# Recognizing a nonpolar surface on a pyrophosphokinase

A protein surface that mixes hydrocarbon with charge poses a problem for any partner. Its nonpolar side chains reward close cover, while its polar groups need either water or a suitable replacement. Such a surface occurs on 2-amino-4-hydroxy-6-hydroxymethyldihydropteridine pyrophosphokinase from Campylobacterota, an enzyme of folate biosynthesis. The site brings together strand residues near the N-terminus, helical residues near the C-terminus and neighboring loops.

Target sequence: MVKRKKLNDTLTLIFTPHFPYNAKRNSRMRYRALLGIGGNIGDVVRRFEHLFVYLQHSRSVHLLETAPILKNPPFGFTEQEDFMNSLLLIETDMTPRELLHYVLHAEKRFGRKRLFKDGPRTLDIDLIFYEDITMESRELTLPHPGWMKRTSVLVPLSMMKKVI

Starting minibinder, 69 residues: MNPDEKGELFALPKKARKKLEKKTNELEKEMLERMAKTGDEEEENKILLEYFEKVIEEMHKMMEKEALK

Computed backbone of the complex, before any changes:
Amino acid sequence: MVKRKKLNDTLTLIFTPHFPYNAKRNSRMRYRALLGIGGNIGDVVRRFEHLFVYLQHSRSVHLLETAPILKNPPFGFTEQEDFMNSLLLIETDMTPRELLHYVLHAEKRFGRKRLFKDGPRTLDIDLIFYEDITMESRELTLPHPGWMKRTSVLVPLSMMKKVI
Amino acid sequence: MNPDEKGELFALPKKARKKLEKKTNELEKEMLERMAKTGDEEEENKILLEYFEKVIEEMHKMMEKEALK
Repeated sequence: MVKRKKLNDTLTLIFTPHFPYNAKRNSRMRYRALLGIGGNIGDVVRRFEHLFVYLQHSRSVHLLETAPILKNPPFGFTEQEDFMNSLLLIETDMTPRELLHYVLHAEKRFGRKRLFKDGPRTLDIDLIFYEDITMESRELTLPHPGWMKRTSVLVPLSMMKKVI
Repeated sequence: MNPDEKGELFALPKKARKKLEKKTNELEKEMLERMAKTGDEEEENKILLEYFEKVIEEMHKMMEKEALK
């Protein structure tokens, strides 16, 4: 069942079966990471729910918590697809670089026309935090640049219990 | 619990995180008390949005303070 709460003229919270989610148990995996997810084409809610199931069956990550989904209309071009965002807190034994490659693979898997009519790459997965690591390379900057100014991160983050 | 057992993000030093958690718990309590006094869904949504804005402001203040150290 999907529930919506309109916060104002531009922001809506969407509650779905797995957004929010809180795991009953921690895993034995050594590291925590915060991932941002986003999409603005096709049935994003369904895609997020399918991503949740995909990650739930992964041996590489353990889902600890997800936020509710935040819906924004596109800025500048208001007649385009809804833009939706959430956050995933995970445990993993993967290094930051291994996790980056893992999420890039997941993005590619969900960019195909298997489950949705238009099938473009419509899922973005960003690494926002990995433990307390600060790093910058051509492939990866941690923490994610600009996260502190993005409503799409900050509003979902304010609703999570295991992150702050 | 060691670091792998924490339910906490390392966006801030531990001491700053605890101060932020205390402030956000106070804000949540205020928000819940305000919501208990209204039966109007539109007012509840406004109160919730104001709560998010206050939490975000506290996060920004704490991060700004830590950046100056």

The binder initially meets the target mainly through its second helix, which runs from the target's Lys5 and Leu7 across to its Trp147 and Met148. Each design makes one mutation in the current lead, the best design so far. All structures here are computed, so every effect on binding is a prediction rather than a measurement.

## L9V

The first design tries L9V, and modelled binding holds about steady. In the binder's N-terminal loop, Leu9 rests against the target's Phe129 and Val163. The shorter valine keeps Phe129 and exchanges Val163 for target residues Arg32, Ala33, Leu34 and Leu89. A longer list of neighbors brings no evident advantage, and the starting design remains the lead.

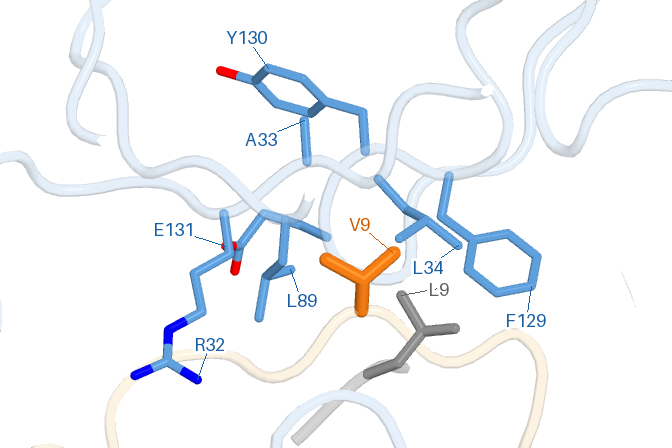
L9V, with the old side chain gray, the new one orange and target residues, including Arg32, Leu89 and Phe129, blue. Dashes in these pictures mark polar contacts in a single prediction; the discussion ignores those that don't recur across predictions.

## L49H

For L49H, the predicted change in binding is a decrease. Leu49, on the binder's second helix, lies against the target's Asn8. With histidine there, the binder cannot be placed reliably. A polar ring might seem a natural partner for asparagine, but hydrogen bonds demand precise geometry, and leucine may simply fit this strand better. Leucine stays.

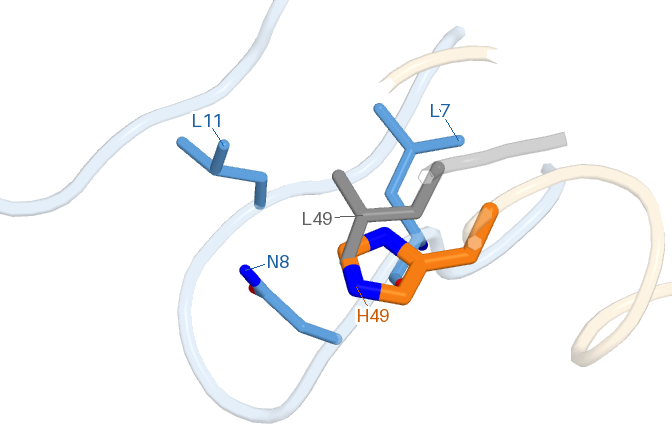
L49H beside the target's Leu7, Asn8 and Leu11.

## K6Q

Compared with the current lead, K6Q is predicted to roughly preserve affinity. Neither lysine nor glutamine makes a lasting target contact from this binder loop position. Although the binder shifts on the target, the positive charge appears dispensable. The mutation is not carried forward.

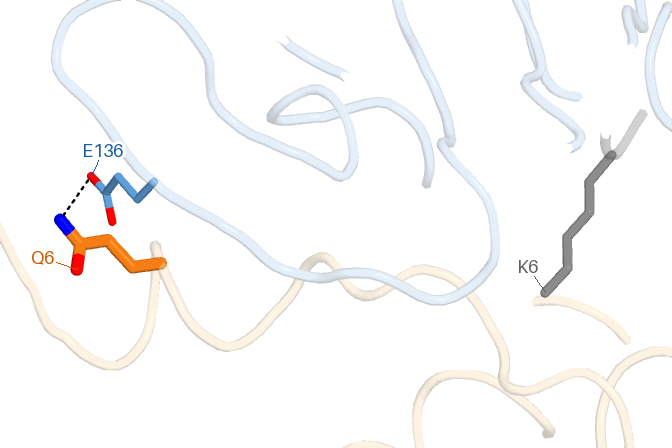
K6Q near the target's Glu136, with the old binder superimposed on the new pose.

## A11D

With A11D applied, binding is expected to weaken. Ala11 in the binder's loop has no stable contact to lose, and the aspartate variant has no well-defined placement, so contacts do not explain the result. An awkwardly placed carboxylate is one possibility. Alanine is retained.

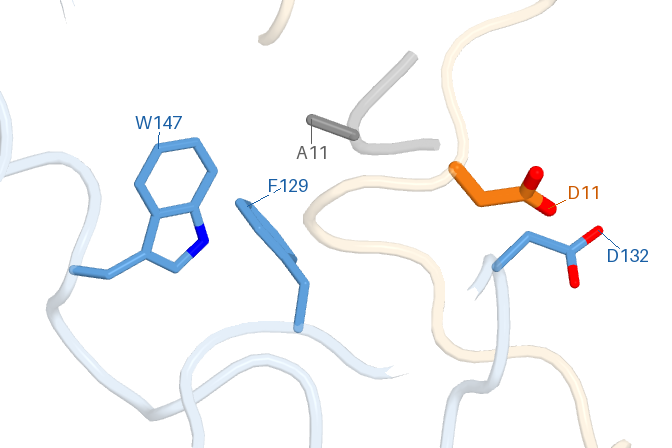
A11D laid onto the earlier pose, with the target's Phe129, Asp132 and Trp147.

## F10Y

In predicted binding, F10Y should come out about level with the current lead. The binder's Phe10, also in the loop, has no consistent partner at this stage. Tyrosine, which adds a hydroxyl, meets the target's Pro143 as the binder repositions. The new contact yields no apparent net benefit, and phenylalanine stays.

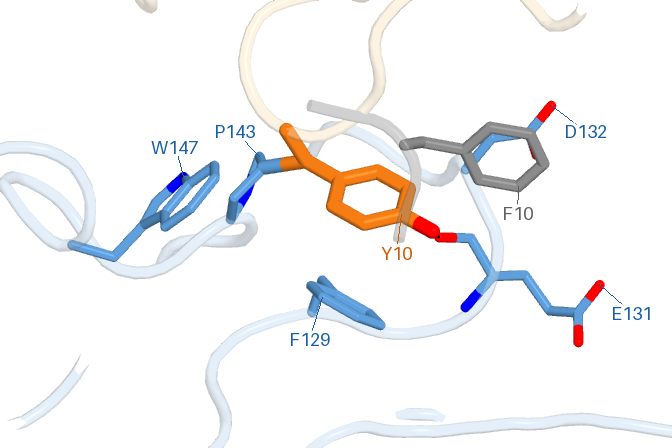
F10Y near the target's Phe129, Pro143 and Trp147, with the old binder superimposed on the new pose.

## F52Y

Modelled with the target, the F52Y variant appears to be a weaker binder. Phe52 projects from the binder's second helix into a nonpolar cluster formed by the target's Leu7, Leu13, Val155 and Met159. Tyrosine leaves the complex without a dependable arrangement. Its hydroxyl probably adds unwelcome bulk and must shed water with little compensation. The lead is unchanged.

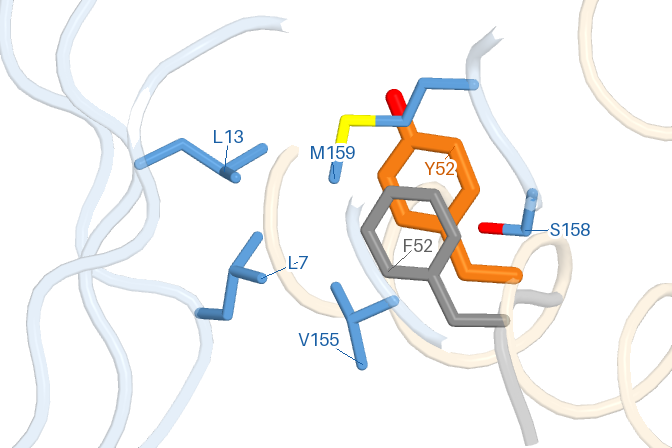
F52Y among the target's Leu7, Leu13, Val155, Ser158 and Met159.

## E21L

When E21L is tried, modelled binding rises sharply. Glu21, on the binder's first helix, has no persistent target contact, whereas leucine reaches the target's terminal Ile164. Replacing a carboxylate with hydrocarbon plausibly gives that isoleucine a more compatible neighbor. The gain comes despite the loss of a hydrogen bond from binder Asn45 to target Lys5. This design becomes the current lead.

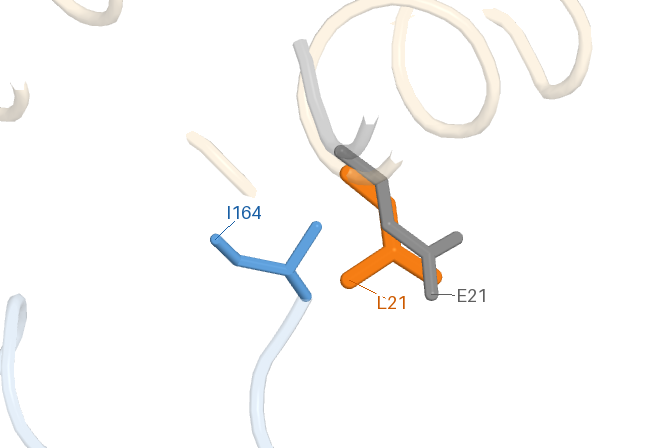
E21L beside the target's Ile164.

## L9E

The computed effect of L9E on binding is a large decrease. In the current lead, Leu9 leans on the target's Phe129. Glutamate finds no steady partner and the binder shifts, although its Asn45 regains the hydrogen bond to target Lys5. Since valine was tolerated earlier, this loop position seems to need nonpolar character more than an exact shape. Leucine is kept.

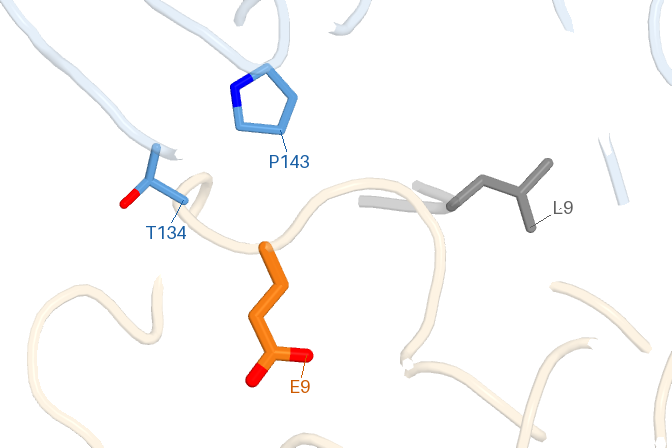
L9E near the target's Thr134 and Pro143, with the old binder superimposed on the new pose.

## H60F

Relative to the current lead, H60F is predicted to enhance affinity. His60, on the binder's second helix, forms a hydrogen bond to the backbone of target Met148. Phenylalanine gives this up and settles against the target's Trp147, Met148 and Leu154. Covering that nonpolar patch is probably worth more than a bond that water can also supply.

Elsewhere, binder Asn25 gains a hydrogen bond to target Lys161 and binder Ile56 reaches target Val155, while binder Met63 loses touch with Met148. H60F joins E21L in the lead.

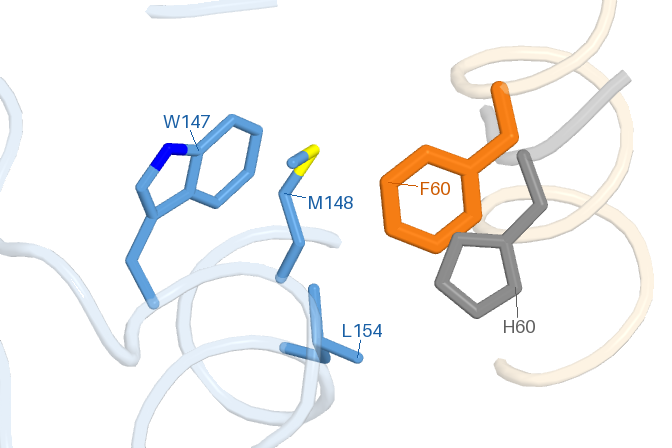
H60F beside the target's Trp147, Met148 and Leu154.

## M63F

With M63F in place, binding is expected to be greatly reduced. Both side chains contact the target's Trp147 from the binder's second helix, and binder Leu9 even adds a contact with target Ala33. The contacts therefore leave the loss unexplained. Flexible methionine may adapt to the tryptophan in a way that a rigid ring cannot. Methionine stays.

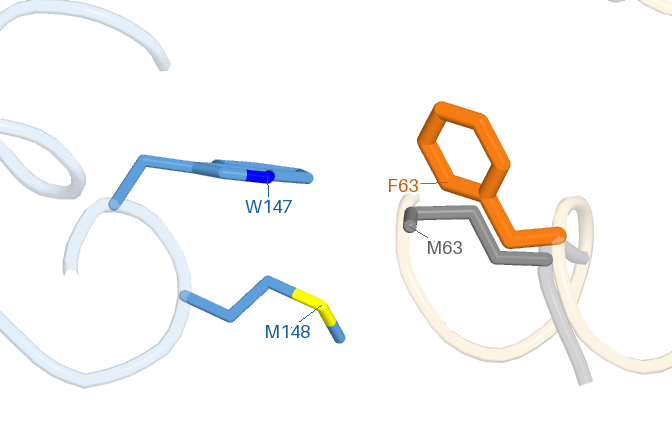
M63F beside the target's Trp147 and Met148.

## F60S

F60S should fall far behind the current lead in predicted binding. The binder's Phe60 covers the target's Trp147, Met148 and Leu154, but small, polar serine holds none of them. Also lost are the links from binder Asn25 to target Lys161 and from binder Ile56 to target Val155. Uncovering the patch seems to loosen the wider interface, and phenylalanine is retained.

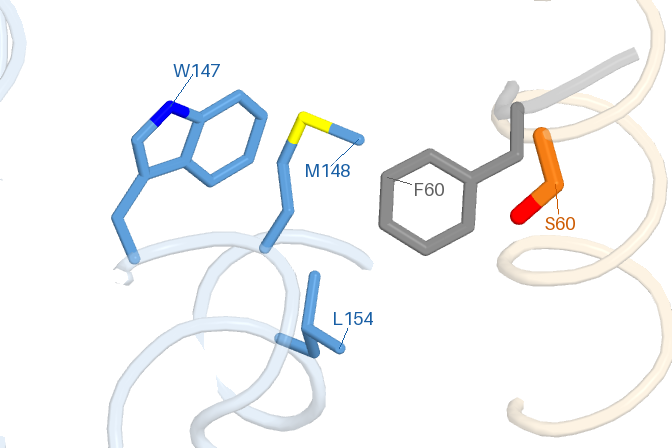
F60S with the target's Trp147, Met148 and Leu154.

## E8K

In the modelled complex, the E8K variant seems to bind about as well as the current lead. The binder's loop loses a backbone-to-backbone hydrogen bond between its Glu8 and target Asp132, and lysine makes no lasting contact. New contacts from binder Arg17 to target Ile164 and from binder Ile56 to target Ser158 may compensate. The charge reversal is not adopted.

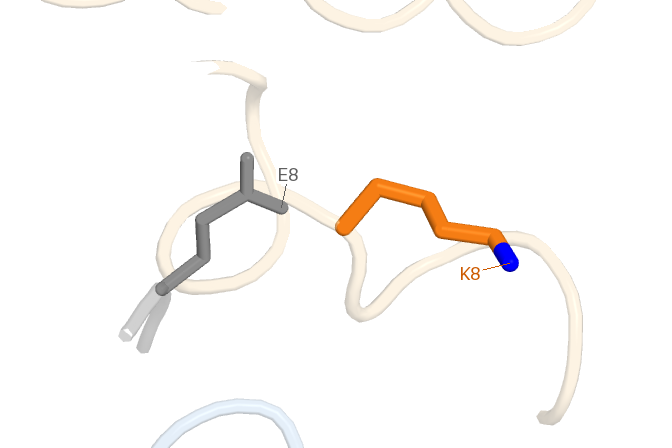
E8K with the old binder superimposed on the new pose and no target residue near enough to draw.

## F60V

On trying F60V, modelled binding drops steeply. Valine only grazes the target's Met148 and Leu154 and misses Trp147. Binder Met59 gains contact with target Ser158, but binder Asn25 and Glu28 both release target Lys161, and binder Phe52 parts from target Val155. Taken with serine, this suggests that the position needs reach as well as hydrophobicity. The lead keeps Phe60.

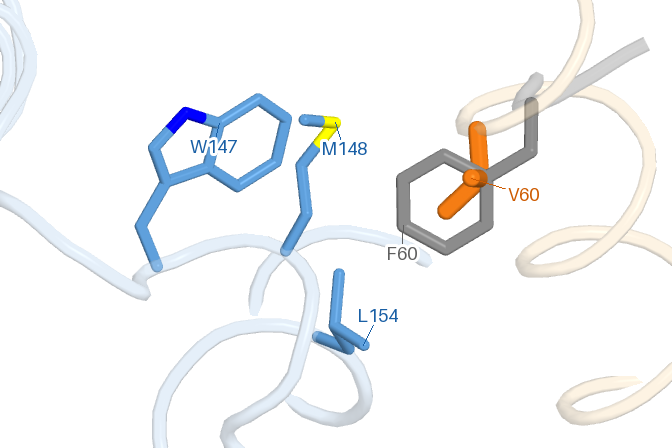
F60V with the target's Trp147, Met148 and Leu154.

## E28Q

For E28Q, the prediction is a large decrease in binding. Glu28, on the binder's first helix, forms a salt bridge with the target's Lys161, and the glutamine variant yields no trustworthy pose. Because glutamine is similar in size but neutral, the charge itself is probably what matters. Glutamate stays.

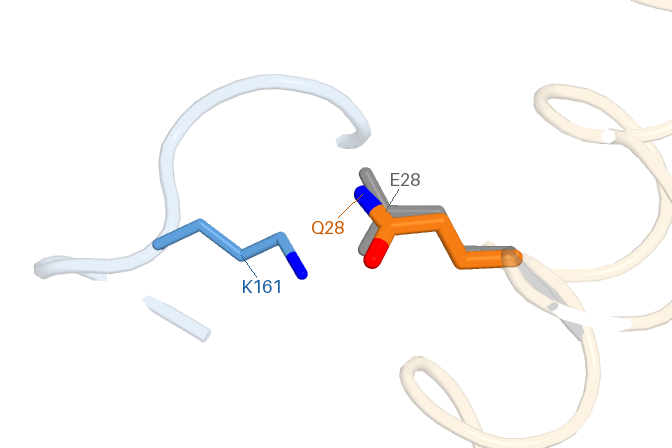
E28Q laid onto the earlier pose, beside the target's Lys161.

## P3V

Set against the current lead, P3V is predicted to leave affinity about the same. Pro3, near the binder's N-terminus, brushes the target's Asn26 and Arg32. Valine instead meets target Met148, while binder Phe10 picks up Arg32. This easy exchange of partners suggests that the tip of the loop is not an anchor. The lead is unchanged.

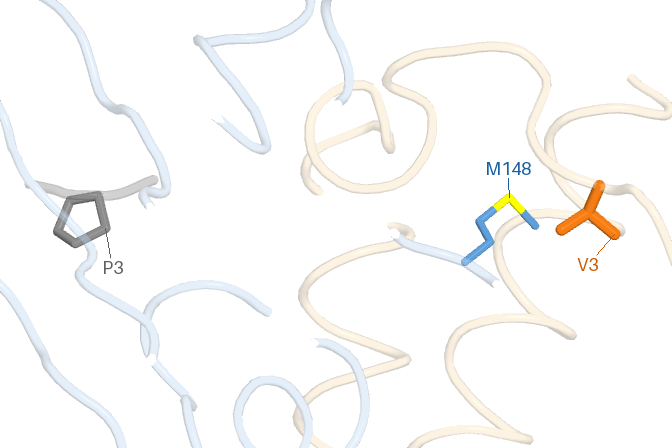
P3V beside the target's Met148.

## I56Y

With I56Y applied, binding is expected to be much weaker. Ile56, on the binder's second helix, fits against the target's Leu154 and Val155. With tyrosine, the binder's placement becomes uncertain. A long ring with a polar tip is probably hard to accommodate where these helical surfaces meet. Isoleucine is kept.

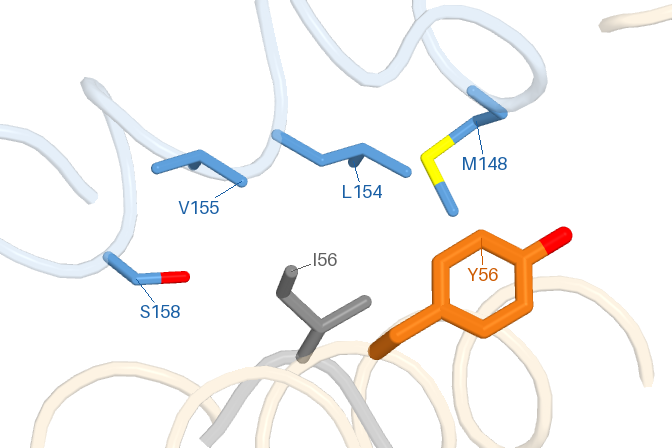
I56Y among the target's Met148, Leu154, Val155 and Ser158.

## I56R

I56R should trail the current lead by a wide margin in computed binding. Arginine keeps the target's Leu154 but loses Val155, and the binder moves. Its Glu44 and Asn45 gain polar bonds to target Lys5, and its Ala11 meets target Pro143. Meanwhile, binder Phe10, Asn25 and Asn45 lose contacts with target Phe129, Lys161 and Lys6, respectively. As with tyrosine, a larger, more polar residue appears ill suited to this nonpolar spot. Isoleucine again stays.

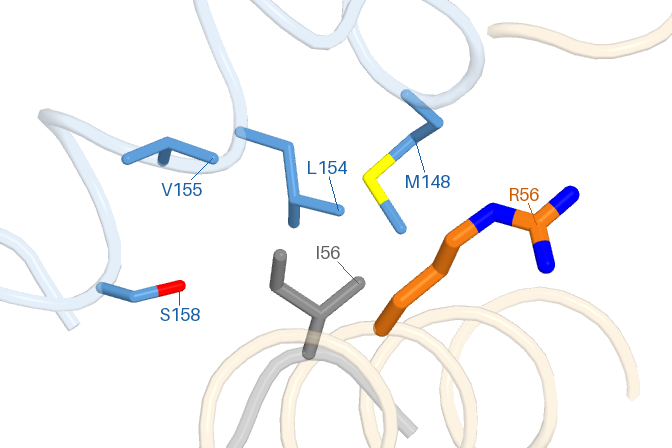
I56R among the target's Met148, Leu154, Val155 and Ser158.

## F52I

Modelled in complex, the F52I variant appears to be a stronger binder. Isoleucine retains the target's Leu7, Val155 and Met159 while giving up Leu13 and Ser158. Binder Leu48 now reaches Met159 and binder Arg17 meets target Ile164, although binder Leu49 leaves target Asn8. A smaller nonpolar side chain may let the helix seat more comfortably, which would also fit the earlier setback with tyrosine. The mutation is carried forward.

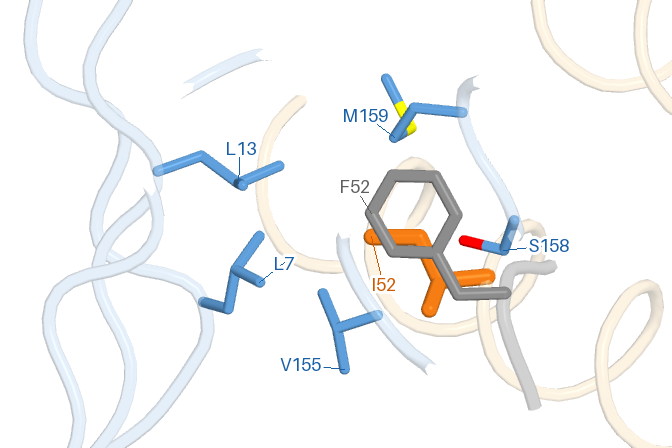
F52I among the target's Leu7, Leu13, Val155, Ser158 and Met159.

## E21L, F52I and H60F together

The best design overall combines E21L, F52I and H60F. It is predicted to bind far better than the starting design, and its interface is modelled with confidence.

Final sequence: MNPDEKGELFALPKKARKKLLKKTNELEKEMLERMAKTGDEEEENKILLEYIEKVIEEMFKMMEKEALK

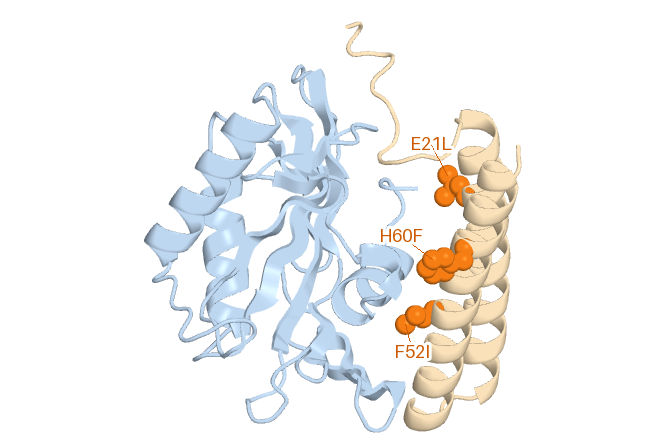
The whole final complex, with the target pale blue, the binder pale orange and the side chains changed by E21L, F52I and H60F as orange spheres.

## What this target wants from a binder

The predictions favor a nonpolar face on the binder's second helix, with each side chain sized to its place. Binder Leu48, Leu49 and Ile52 gather around target Leu7, while binder Val55, Ile56 and Met59 follow the target's helical surface from Leu154 to Ser158. Isoleucine is the best residue tried at binder positions 52 and 56. Position 60 favors a broad nonpolar ring against target Met148 and Leu154, whereas position 63 favors flexible methionine beside target Trp147.

Around this core, the predictions favor a negative charge at binder position 28, which joins binder Asn25 in holding target Lys161, and a nonpolar residue at position 9 against target Phe129. They also strongly favor leucine over glutamate at position 21, near target Ile164, although in the final model the binder's Arg17 and Leu20 make the steady contacts there.

The binder substitutions to avoid, according to the predictions, are acidic residues at 9 and 11, neutral glutamine at 28, histidine at 49, tyrosine at 52, large polar or charged residues at 56, small residues at 60 and phenylalanine at 63.